The target is the mRNA interferase RelE/StbE from Pseudomonadota.

Target sequence: MVALGYVTPMKQVTYTRAAIKTLRRMPANVSVRIVEKVNAYAADPASQANNVTALSGREGIRLRVGDWRVIMDDGTVLAVLEIGPRGGIYK

Starting minibinder sequence: DDDEIKEQAEFLLRVLIYKYKGQGGKISKDLAKKIFKAMKEEAKKNDGELTVQAAKAIFEKLVKEAQ

Modelled complex:
Amino acid sequence: MVALGYVTPMKQVTYTRAAIKTLRRMPANVSVRIVEKVNAYAADPASQANNVTALSGREGIRLRVGDWRVIMDDGTVLAVLEIGPRGGIYK
Amino acid sequence: DDDEIKEQAEFLLRVLIYKYKGQGGKISKDLAKKIFKAMKEEAKKNDGELTVQAAKAIFEKLVKEAQ
């Protein structure tokens, strides 16, 4: 019997086609690291607070992972929208 | 749409295989194909969307069943 079990389900994560396309071009260790950091954010946003910035002029957040920037929509589902290198359009 | 599902499943499966092998796991080509098919079918049932959690659950289930 589940008397008072609360379960805070980890927020579901999805990747857009654009994000997948970029990830597929990376070495496996780099893309896995990005996936791991996105999952860490989904499970506990506070754990990534130093790496997250709200986007200016649009909805969404930017997650820093080494030399990469991950643009996400943190709604009901955490949607990874775009990924780009530091110094690109995601400064 | 079917191409997008395939790309999502292929990428997430590749990530999961990479991590599994890093933990000392082994996965046959036939098992990988079975997991890929299951991930694509899950995405189709979910409006073309494959979440990371669903992909992981399918991977873990089928790896366990093959042991």
């Amino acid at each position: 019997m589940v008397a008072l079990g609360y379960v805070t389900p980890m927020k579901q994560v999805t990747y857009t086609r654009a994000a997948i396309k970029t990830l597929r071009r990376m070495p496996a260790n780099v893309s896995v690291r990005i996936v791991e950091k996105v999952n860490a954010y989904a499970a506990d946003p506070a754990s990534q607070a130093n790496n997250v910035t709200a986007l200016s002029g649009r909805e969404g957040i930017r997650l820093r992972v080494g030399d990469w920037r991950v643009i996400m929509d943190d709604g009901t589902v955490l949607a990874v929208l775009e990924i780009g290198p530091r110094g690109g359009i995601y400064k | 749409d079917d191409d997008e599902i395939k790309e999502q499943a292929e990428f997430l499966l590749r990530v999961l295989i990479y991590k599994y092998k890093g933990q000392g796991g082994k996965i046959s080509k036939d098992l990988a194909k079975k997991i890929f098919k299951a991930m694509k079918e899950e995405a189709k049932k979910n409006d073309g969307e494959l979440t990371v959690q669903a992909a992981k659950a399918i991977f873990e289930k089928l790896v366990k069943e093959a042991q």

Nothing here was tested at the bench: every structure and every effect on binding is a model's prediction.

## Round 1: position 15

Binder valine 15, in the first helix, was changed to isoleucine. In the starting design, which served as the first reference, the valine rested against target Val32 and Val35. The mutation was predicted to be harmful.

The isoleucine touched target Ser31 and Val32 but lost Val35, although binder Lys19 gained a salt bridge to target Glu36. The longer side chain may have shifted how the helix sat on this hydrophobic patch.

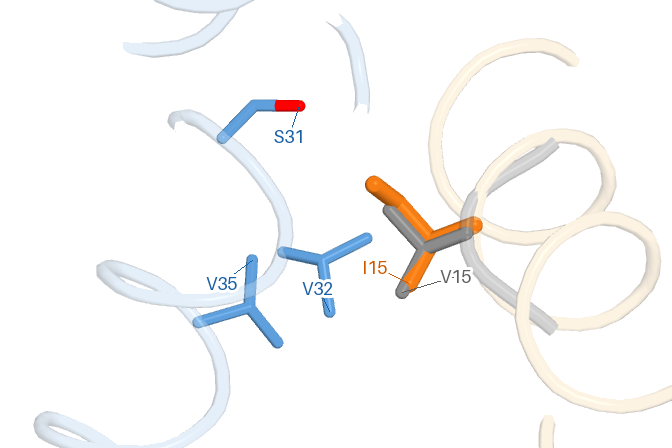
Valine 15 to isoleucine, with the old side chain in gray, the new one in orange and target Ser31, Val32 and Val35 in blue. The close-ups each come from a single predicted structure, whose polar contacts are dashed; the text counts only contacts that most of the models share.

## Round 2: position 53

Binder glutamine 53, in the third helix, lay against target Met10 and Gln12 and was mutated to lysine. The design ranked far lower than the reference.

The complex could not be modelled reliably, so there were no new contacts to read. Lysine replaces a neutral amide with a positive charge, which may sit poorly near target Lys11.

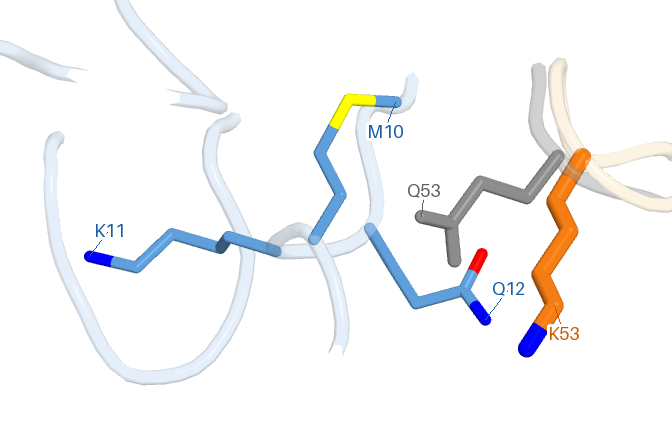
Glutamine 53 to lysine, with target Met10, Lys11 and Gln12.

## Round 3: position 7

Glutamate 7, in the binder's first helix, formed salt bridges with target Arg17 and Arg24. Changing it to valine was expected to hurt.

The valine reached target Ile20, as did binder Gln8, but both salt bridges were gone. A small hydrophobic contact was probably poor compensation for an acid placed between two arginines.

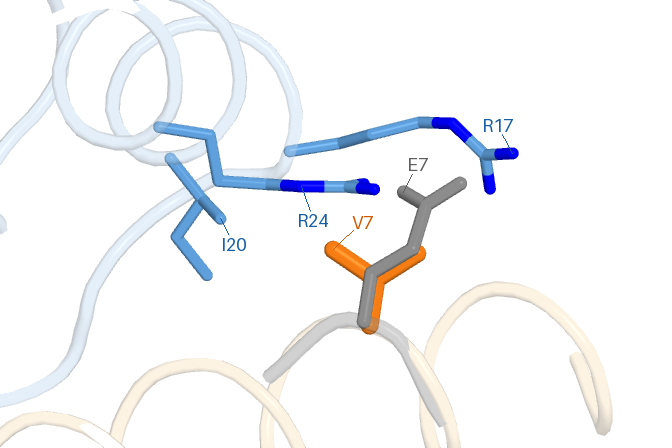
Glutamate 7 to valine, with target Arg17, Ile20 and Arg24.

## Round 4: position 51

Binder threonine 51, a loop residue, became asparagine. The threonine had hydrogen-bonded to target Gln12 and leaned against both Gln12 and Thr14. The calculation strongly disfavored the change.

No dependable binding arrangement emerged. Asparagine can also form hydrogen bonds, so polarity alone seemed insufficient. Threonine's branched shape and the position of its hydroxyl may be what suited the target's strand.

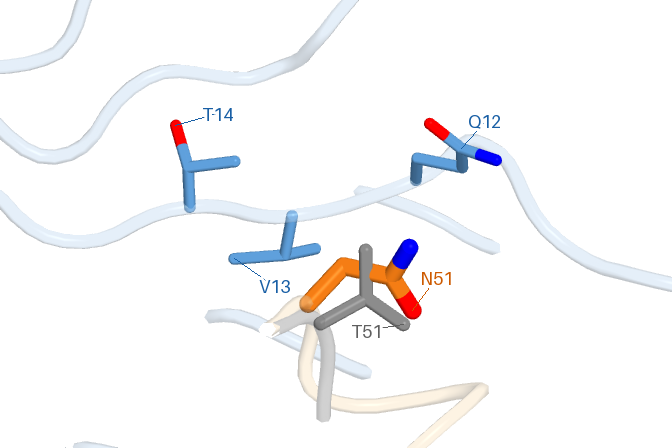
Threonine 51 to asparagine, with target Gln12, Val13 and Thr14.

## Round 5: positions 7, 15 and 49

The binder received three mutations: glutamate 7 to phenylalanine, valine 15 to isoleucine and glutamate 49 to aspartate. Glu7 had paired with target Arg17 and Arg24, Val15 had touched Val32 and Val35, and Glu49, in the loop, had rested on Thr14. Together they were predicted to be very harmful.

Phe7 spread across target Arg17, Ile20, Lys21 and Arg24, but could not form salt bridges. Ile15 again traded Val35 for Ser31, and the shorter Asp49 made no lasting contact. The blame could not be assigned to one mutation, though the result agreed with round 3 in suggesting that position 7 needs its charge.

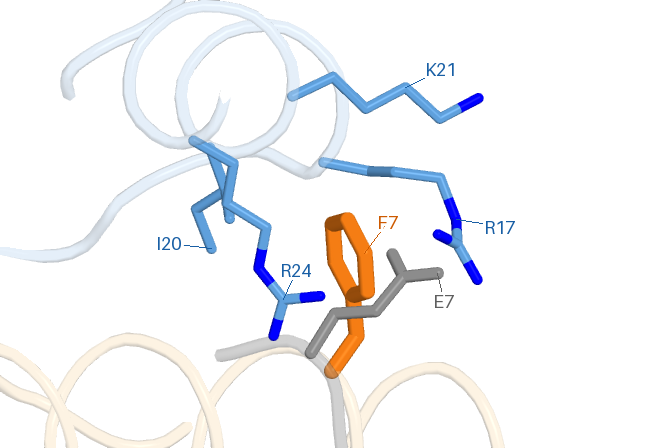
Glutamate 7 to phenylalanine, with target Arg17, Ile20, Lys21 and Arg24.

## Round 6: position 52

Valine 52, in the binder's third helix, was replaced by glycine. Its backbone had hydrogen-bonded to that of target Val13, while its side chain met Val13 and Tyr15. This design was predicted to bind much more weakly.

The backbone bond survived, but the side-chain contacts disappeared. Glycine also makes a chain more flexible and tends to destabilize helices, so it may have loosened the segment that presents this bond to the target.

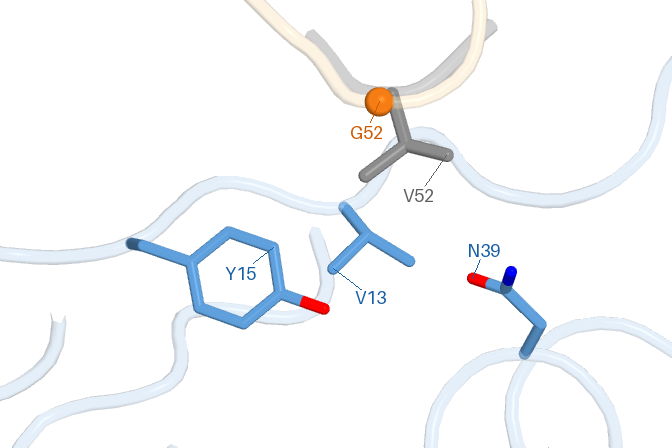
Valine 52 to glycine, with target Val13, Tyr15 and Asn39.

## Round 7: position 53

Binder glutamine 53, the neighbor of target Met10 and Gln12, was shortened to alanine. The result ranked far below the reference.

The binder's placement became uncertain. Since alanine is uncharged, the charge proposed in round 2 could not be the whole story at this position. Losing glutamine's reach or its amide was a plausible cause.

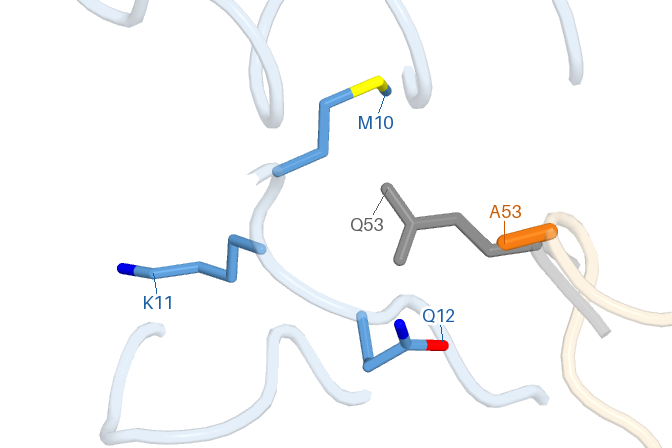
Glutamine 53 to alanine, with target Met10, Lys11 and Gln12.

## Round 8: position 10

Glutamate 10, in the binder's first helix, made a salt bridge with target Arg24. Its mutation to arginine was expected to hurt badly.

The model found no convincing complex. The reversal probably turned attraction into repulsion, in a region where binder Arg14 already stood close to the same target arginine.

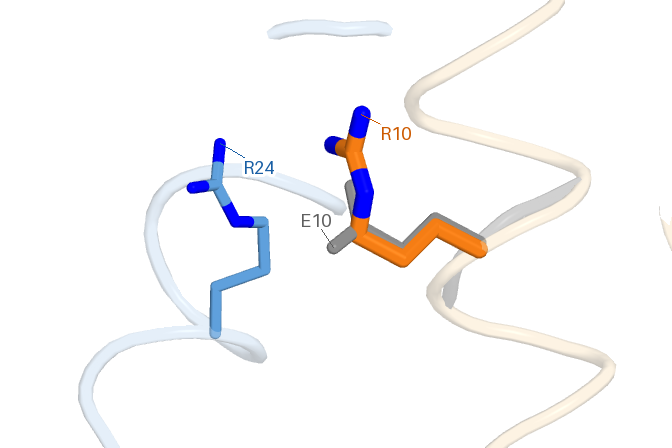
Glutamate 10 to arginine, with target Arg24.

## Round 9: position 3

Binder aspartate 3, early in the first helix, only grazed target Arg17 and was changed to arginine. The calculation disfavored this by a wide margin.

The new arginine lay near target Arg17, bringing positive charges together. Electrostatic forces act beyond direct contact, which may explain why such a peripheral residue mattered.

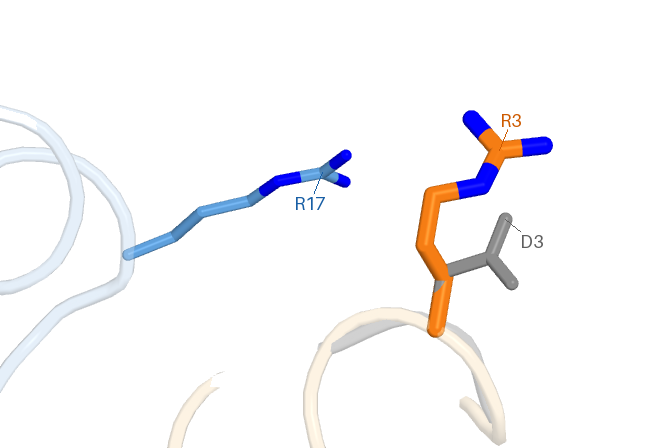
Aspartate 3 to arginine, with target Arg17.

## Round 10: position 53

Binder glutamine 53 was changed to leucine, offering target Met10 and Gln12 a hydrophobic neighbor of similar size. The mutation was predicted to be very harmful.

The binding arrangement was again unresolved. With a charged, a small and a hydrophobic replacement all disfavored, glutamine's combination of length and neutral polarity appeared important. Its starting contacts included no hydrogen bond, however, and did not fully explain this sensitivity.

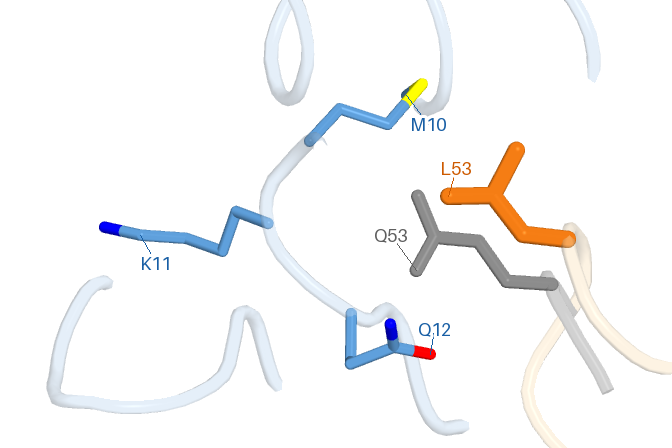
Glutamine 53 to leucine, with target Met10, Lys11 and Gln12.

## Round 11: position 11

Phenylalanine 11, in the binder's first helix, nestled among target Ile20, Leu23, Arg24, Ser31 and Val35. With leucine in its place, the design was predicted to bind far more weakly.

No trustworthy complex was obtained. Leucine is hydrophobic too, but it probably lacked the reach and broad face needed to fill this space between the target's helices.

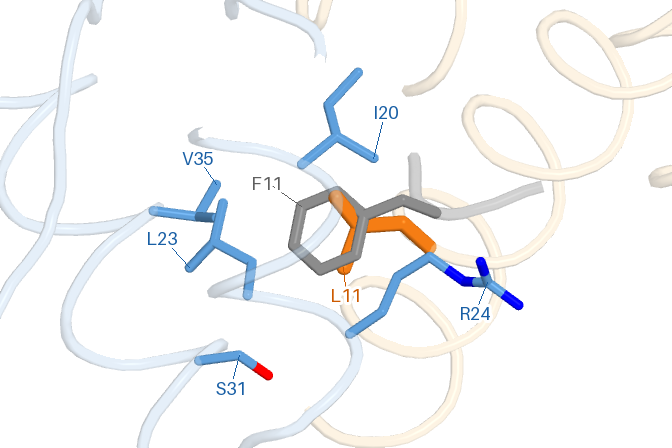
Phenylalanine 11 to leucine, with target Ile20, Leu23, Arg24, Ser31 and Val35.

## Round 12: positions 11, 18 and 52

This round combined phenylalanine 11 to leucine, tyrosine 18 to lysine and valine 52 to proline in the binder. Phe11 had filled the hollow around target Ile20, Leu23 and Val35; Tyr18, further along the first helix, had covered Ala28, Asn29 and Val32; and Val52 had met Val13 and Tyr15. The combination ranked far lower.

The model could not settle on a placement. Lysine removes an aromatic surface, and proline cannot donate a backbone hydrogen bond. Yet Leu11 alone had already been heavily disfavored, so the effects of the other two remained unknown.

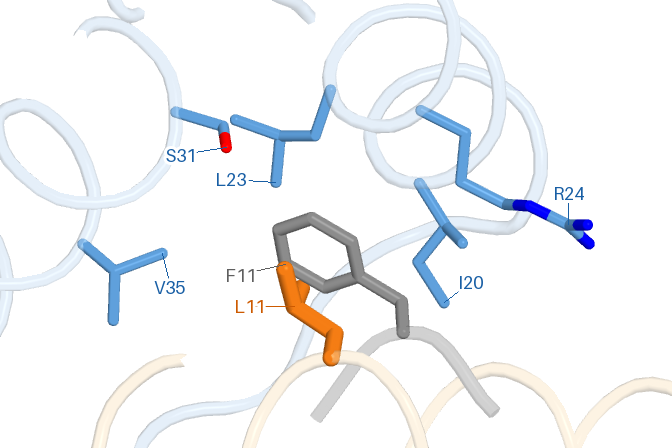
Phenylalanine 11 to leucine, with target Ile20, Leu23, Arg24, Ser31 and Val35.

## Round 13: position 12

Binder leucine 12, in the first helix, had no persistent contact with the target and was mutated to tyrosine. The change was predicted to be helpful, and this design became the reference.

Tyr12 lay against target Tyr15 and hydrogen-bonded to its backbone. The longer, hydroxyl-tipped side chain apparently bridged a gap that leucine could not. Among other shifts, binder Gln8 reached target Ile20 and binder Glu49 gained a hydrogen bond to Thr14, while binder Phe11 lost Ser31.

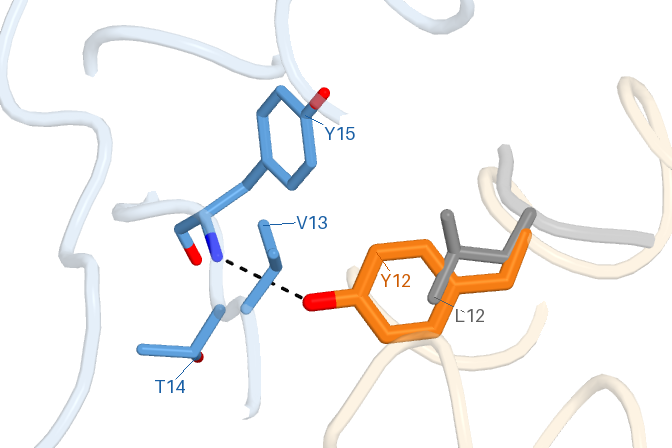
Leucine 12 to tyrosine, with target Val13, Thr14 and Tyr15.

## Round 14: position 14

In the new reference, arginine 14 of the binder's first helix merely brushed target Leu23 and Arg24. Exchanging it for lysine was strongly disfavored by the calculation.

The lysine made only glancing contact with target Arg24, Met26 and Ala28. Charge was conserved, and the contacts did not explain so large a penalty. Arginine's broader hydrogen-bonding group may have mattered.

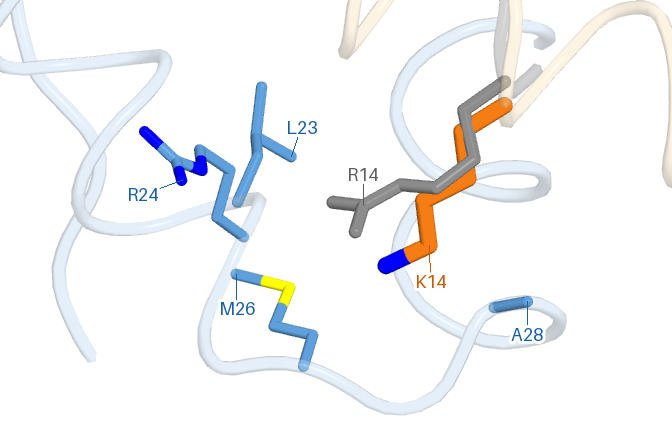
Arginine 14 to lysine, with target Leu23, Arg24, Met26 and Ala28.

## Round 15: position 11

Binder phenylalanine 11 to leucine was tried with Tyr12 present. In this reference the ring touched target Ile20, Leu23 and Val35. The mutation was expected to hurt severely.

As before, the complex could not be placed with confidence. The added tyrosine evidently did not make up for the missing ring, supporting the view of Phe11 as a central anchor.

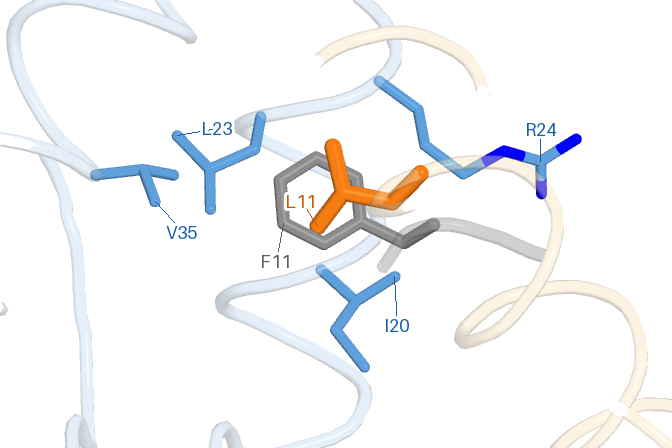
Phenylalanine 11 to leucine, with target Ile20, Leu23, Arg24 and Val35.

## Round 16: position 18

Binder tyrosine 18, which covered target Ala28, Asn29 and Val32, was changed to threonine. The design fell far below the reference in rank.

Threonine reached only Val32, and binder Val15 lost its own contact with that residue. The large ring probably both covered the start of this target helix and steadied the neighboring contacts.

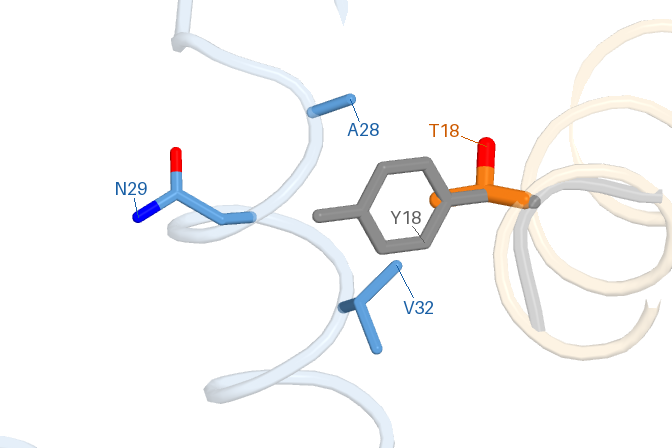
Tyrosine 18 to threonine, with target Ala28, Asn29 and Val32.

## Round 17: position 4

Glutamate 4, in the binder's first helix, skimmed target Tyr15, Thr16 and Arg17 and was replaced by tyrosine. The design was predicted to bind more tightly, and it became the reference, carrying both Tyr4 and Tyr12.

Tyr4 rested against target Thr16 and Arg17 and hydrogen-bonded to the backbone of Tyr15. Binder Gln8 lost a hydrogen bond to that same backbone, and binder Glu49 lost its bond to Thr14. The ring's added surface probably outweighed those losses. Unlike Glu7 and Glu10, this acid had no salt bridge to give up in its reference.

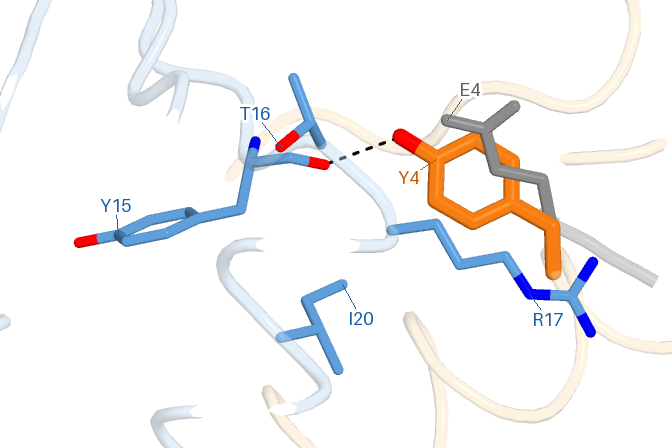
Glutamate 4 to tyrosine, with target Tyr15, Thr16, Arg17 and Ile20.

## Round 18: positions 15, 49 and 52

Three binder mutations came together: valine 15 to isoleucine, glutamate 49 to isoleucine and valine 52 to threonine. Val15 had touched target Val32 and Val35, Glu49 had lain against Thr14, and Val52 had contacted Val13 and Tyr15 while bonding to the Val13 backbone. The calculation favored the set, and all three were kept.

Ile15 now reached target Ser31 without surrendering Val32 or Val35, and Ile49 stayed against Thr14. Thr52 kept the backbone bond but lost the side-chain contacts, as glycine had, which suggested that a branched, less flexible residue mattered more there than those contacts. Binder Phe11 also reached target Tyr15, while binder Arg14 met Ala28 and hydrogen-bonded to the Met26 backbone.

No single mutation could be credited. Ile15 had been disfavored alone in round 1, so either its surroundings now suited it or the other changes outweighed its cost.

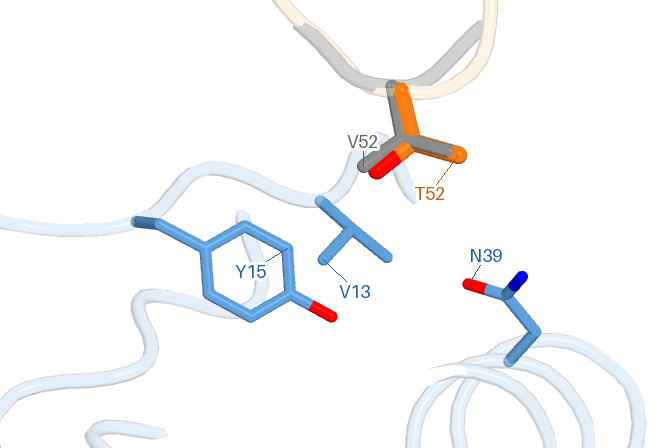
Valine 52 to threonine, with target Val13, Tyr15 and Asn39.

## The resulting design

The design from round 18 was the best overall and ranked far higher than the start, with a confidently predicted interface. It carried Tyr4, Tyr12, Ile15, Ile49 and Thr52.

Final sequence: DDDYIKEQAEFYLRILIYKYKGQGGKISKDLAKKIFKAMKEEAKKNDGILTTQAAKAIFEKLVKEAQ

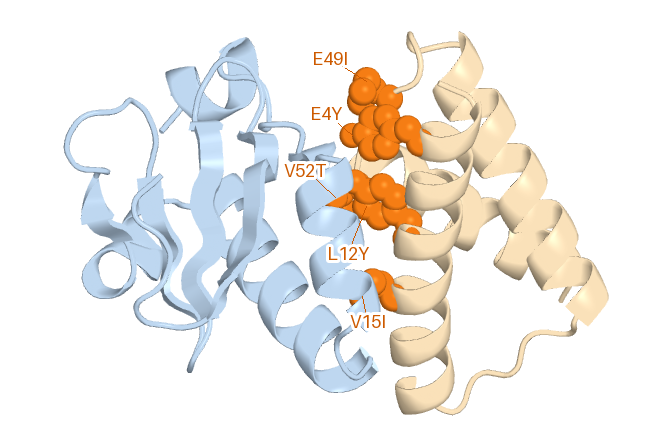
The whole final complex, with the target in pale blue, the binder in pale orange and the side chains that differ from the start as orange spheres.

## What the target wants from a binder

Against the target's helices, the predictions favored large aromatic side chains: binder Phe11 among target Ile20, Leu23 and Val35, and binder Tyr18 over Ala28, Asn29 and Val32. Between them, position 15 suited a branched hydrophobic residue, with the choice of valine or isoleucine apparently depending on context. Tyrosines at binder positions 4 and 12 were favored around target Tyr15, where their rings added surface and their hydroxyls could reach the backbone.

Near target Arg17 and Arg24, the predictions favored keeping binder Asp3, Glu7 and Glu10 acidic, although binder Arg14 was preferred to lysine. Along the target strand and the loop leading into it, they favored binder Thr51 and Gln53 beside Gln12, a side chain at 49 long enough to reach Thr14, and valine or threonine at 52 with its backbone bonded to Val13.

The changes to avoid, by these predictions, were shrinking the aromatic anchors, trading a salt bridge for hydrophobic contact, adding positive charge at positions 3 or 10, placing glycine at 52, and replacing Thr51 or Gln53, even with a residue of similar size.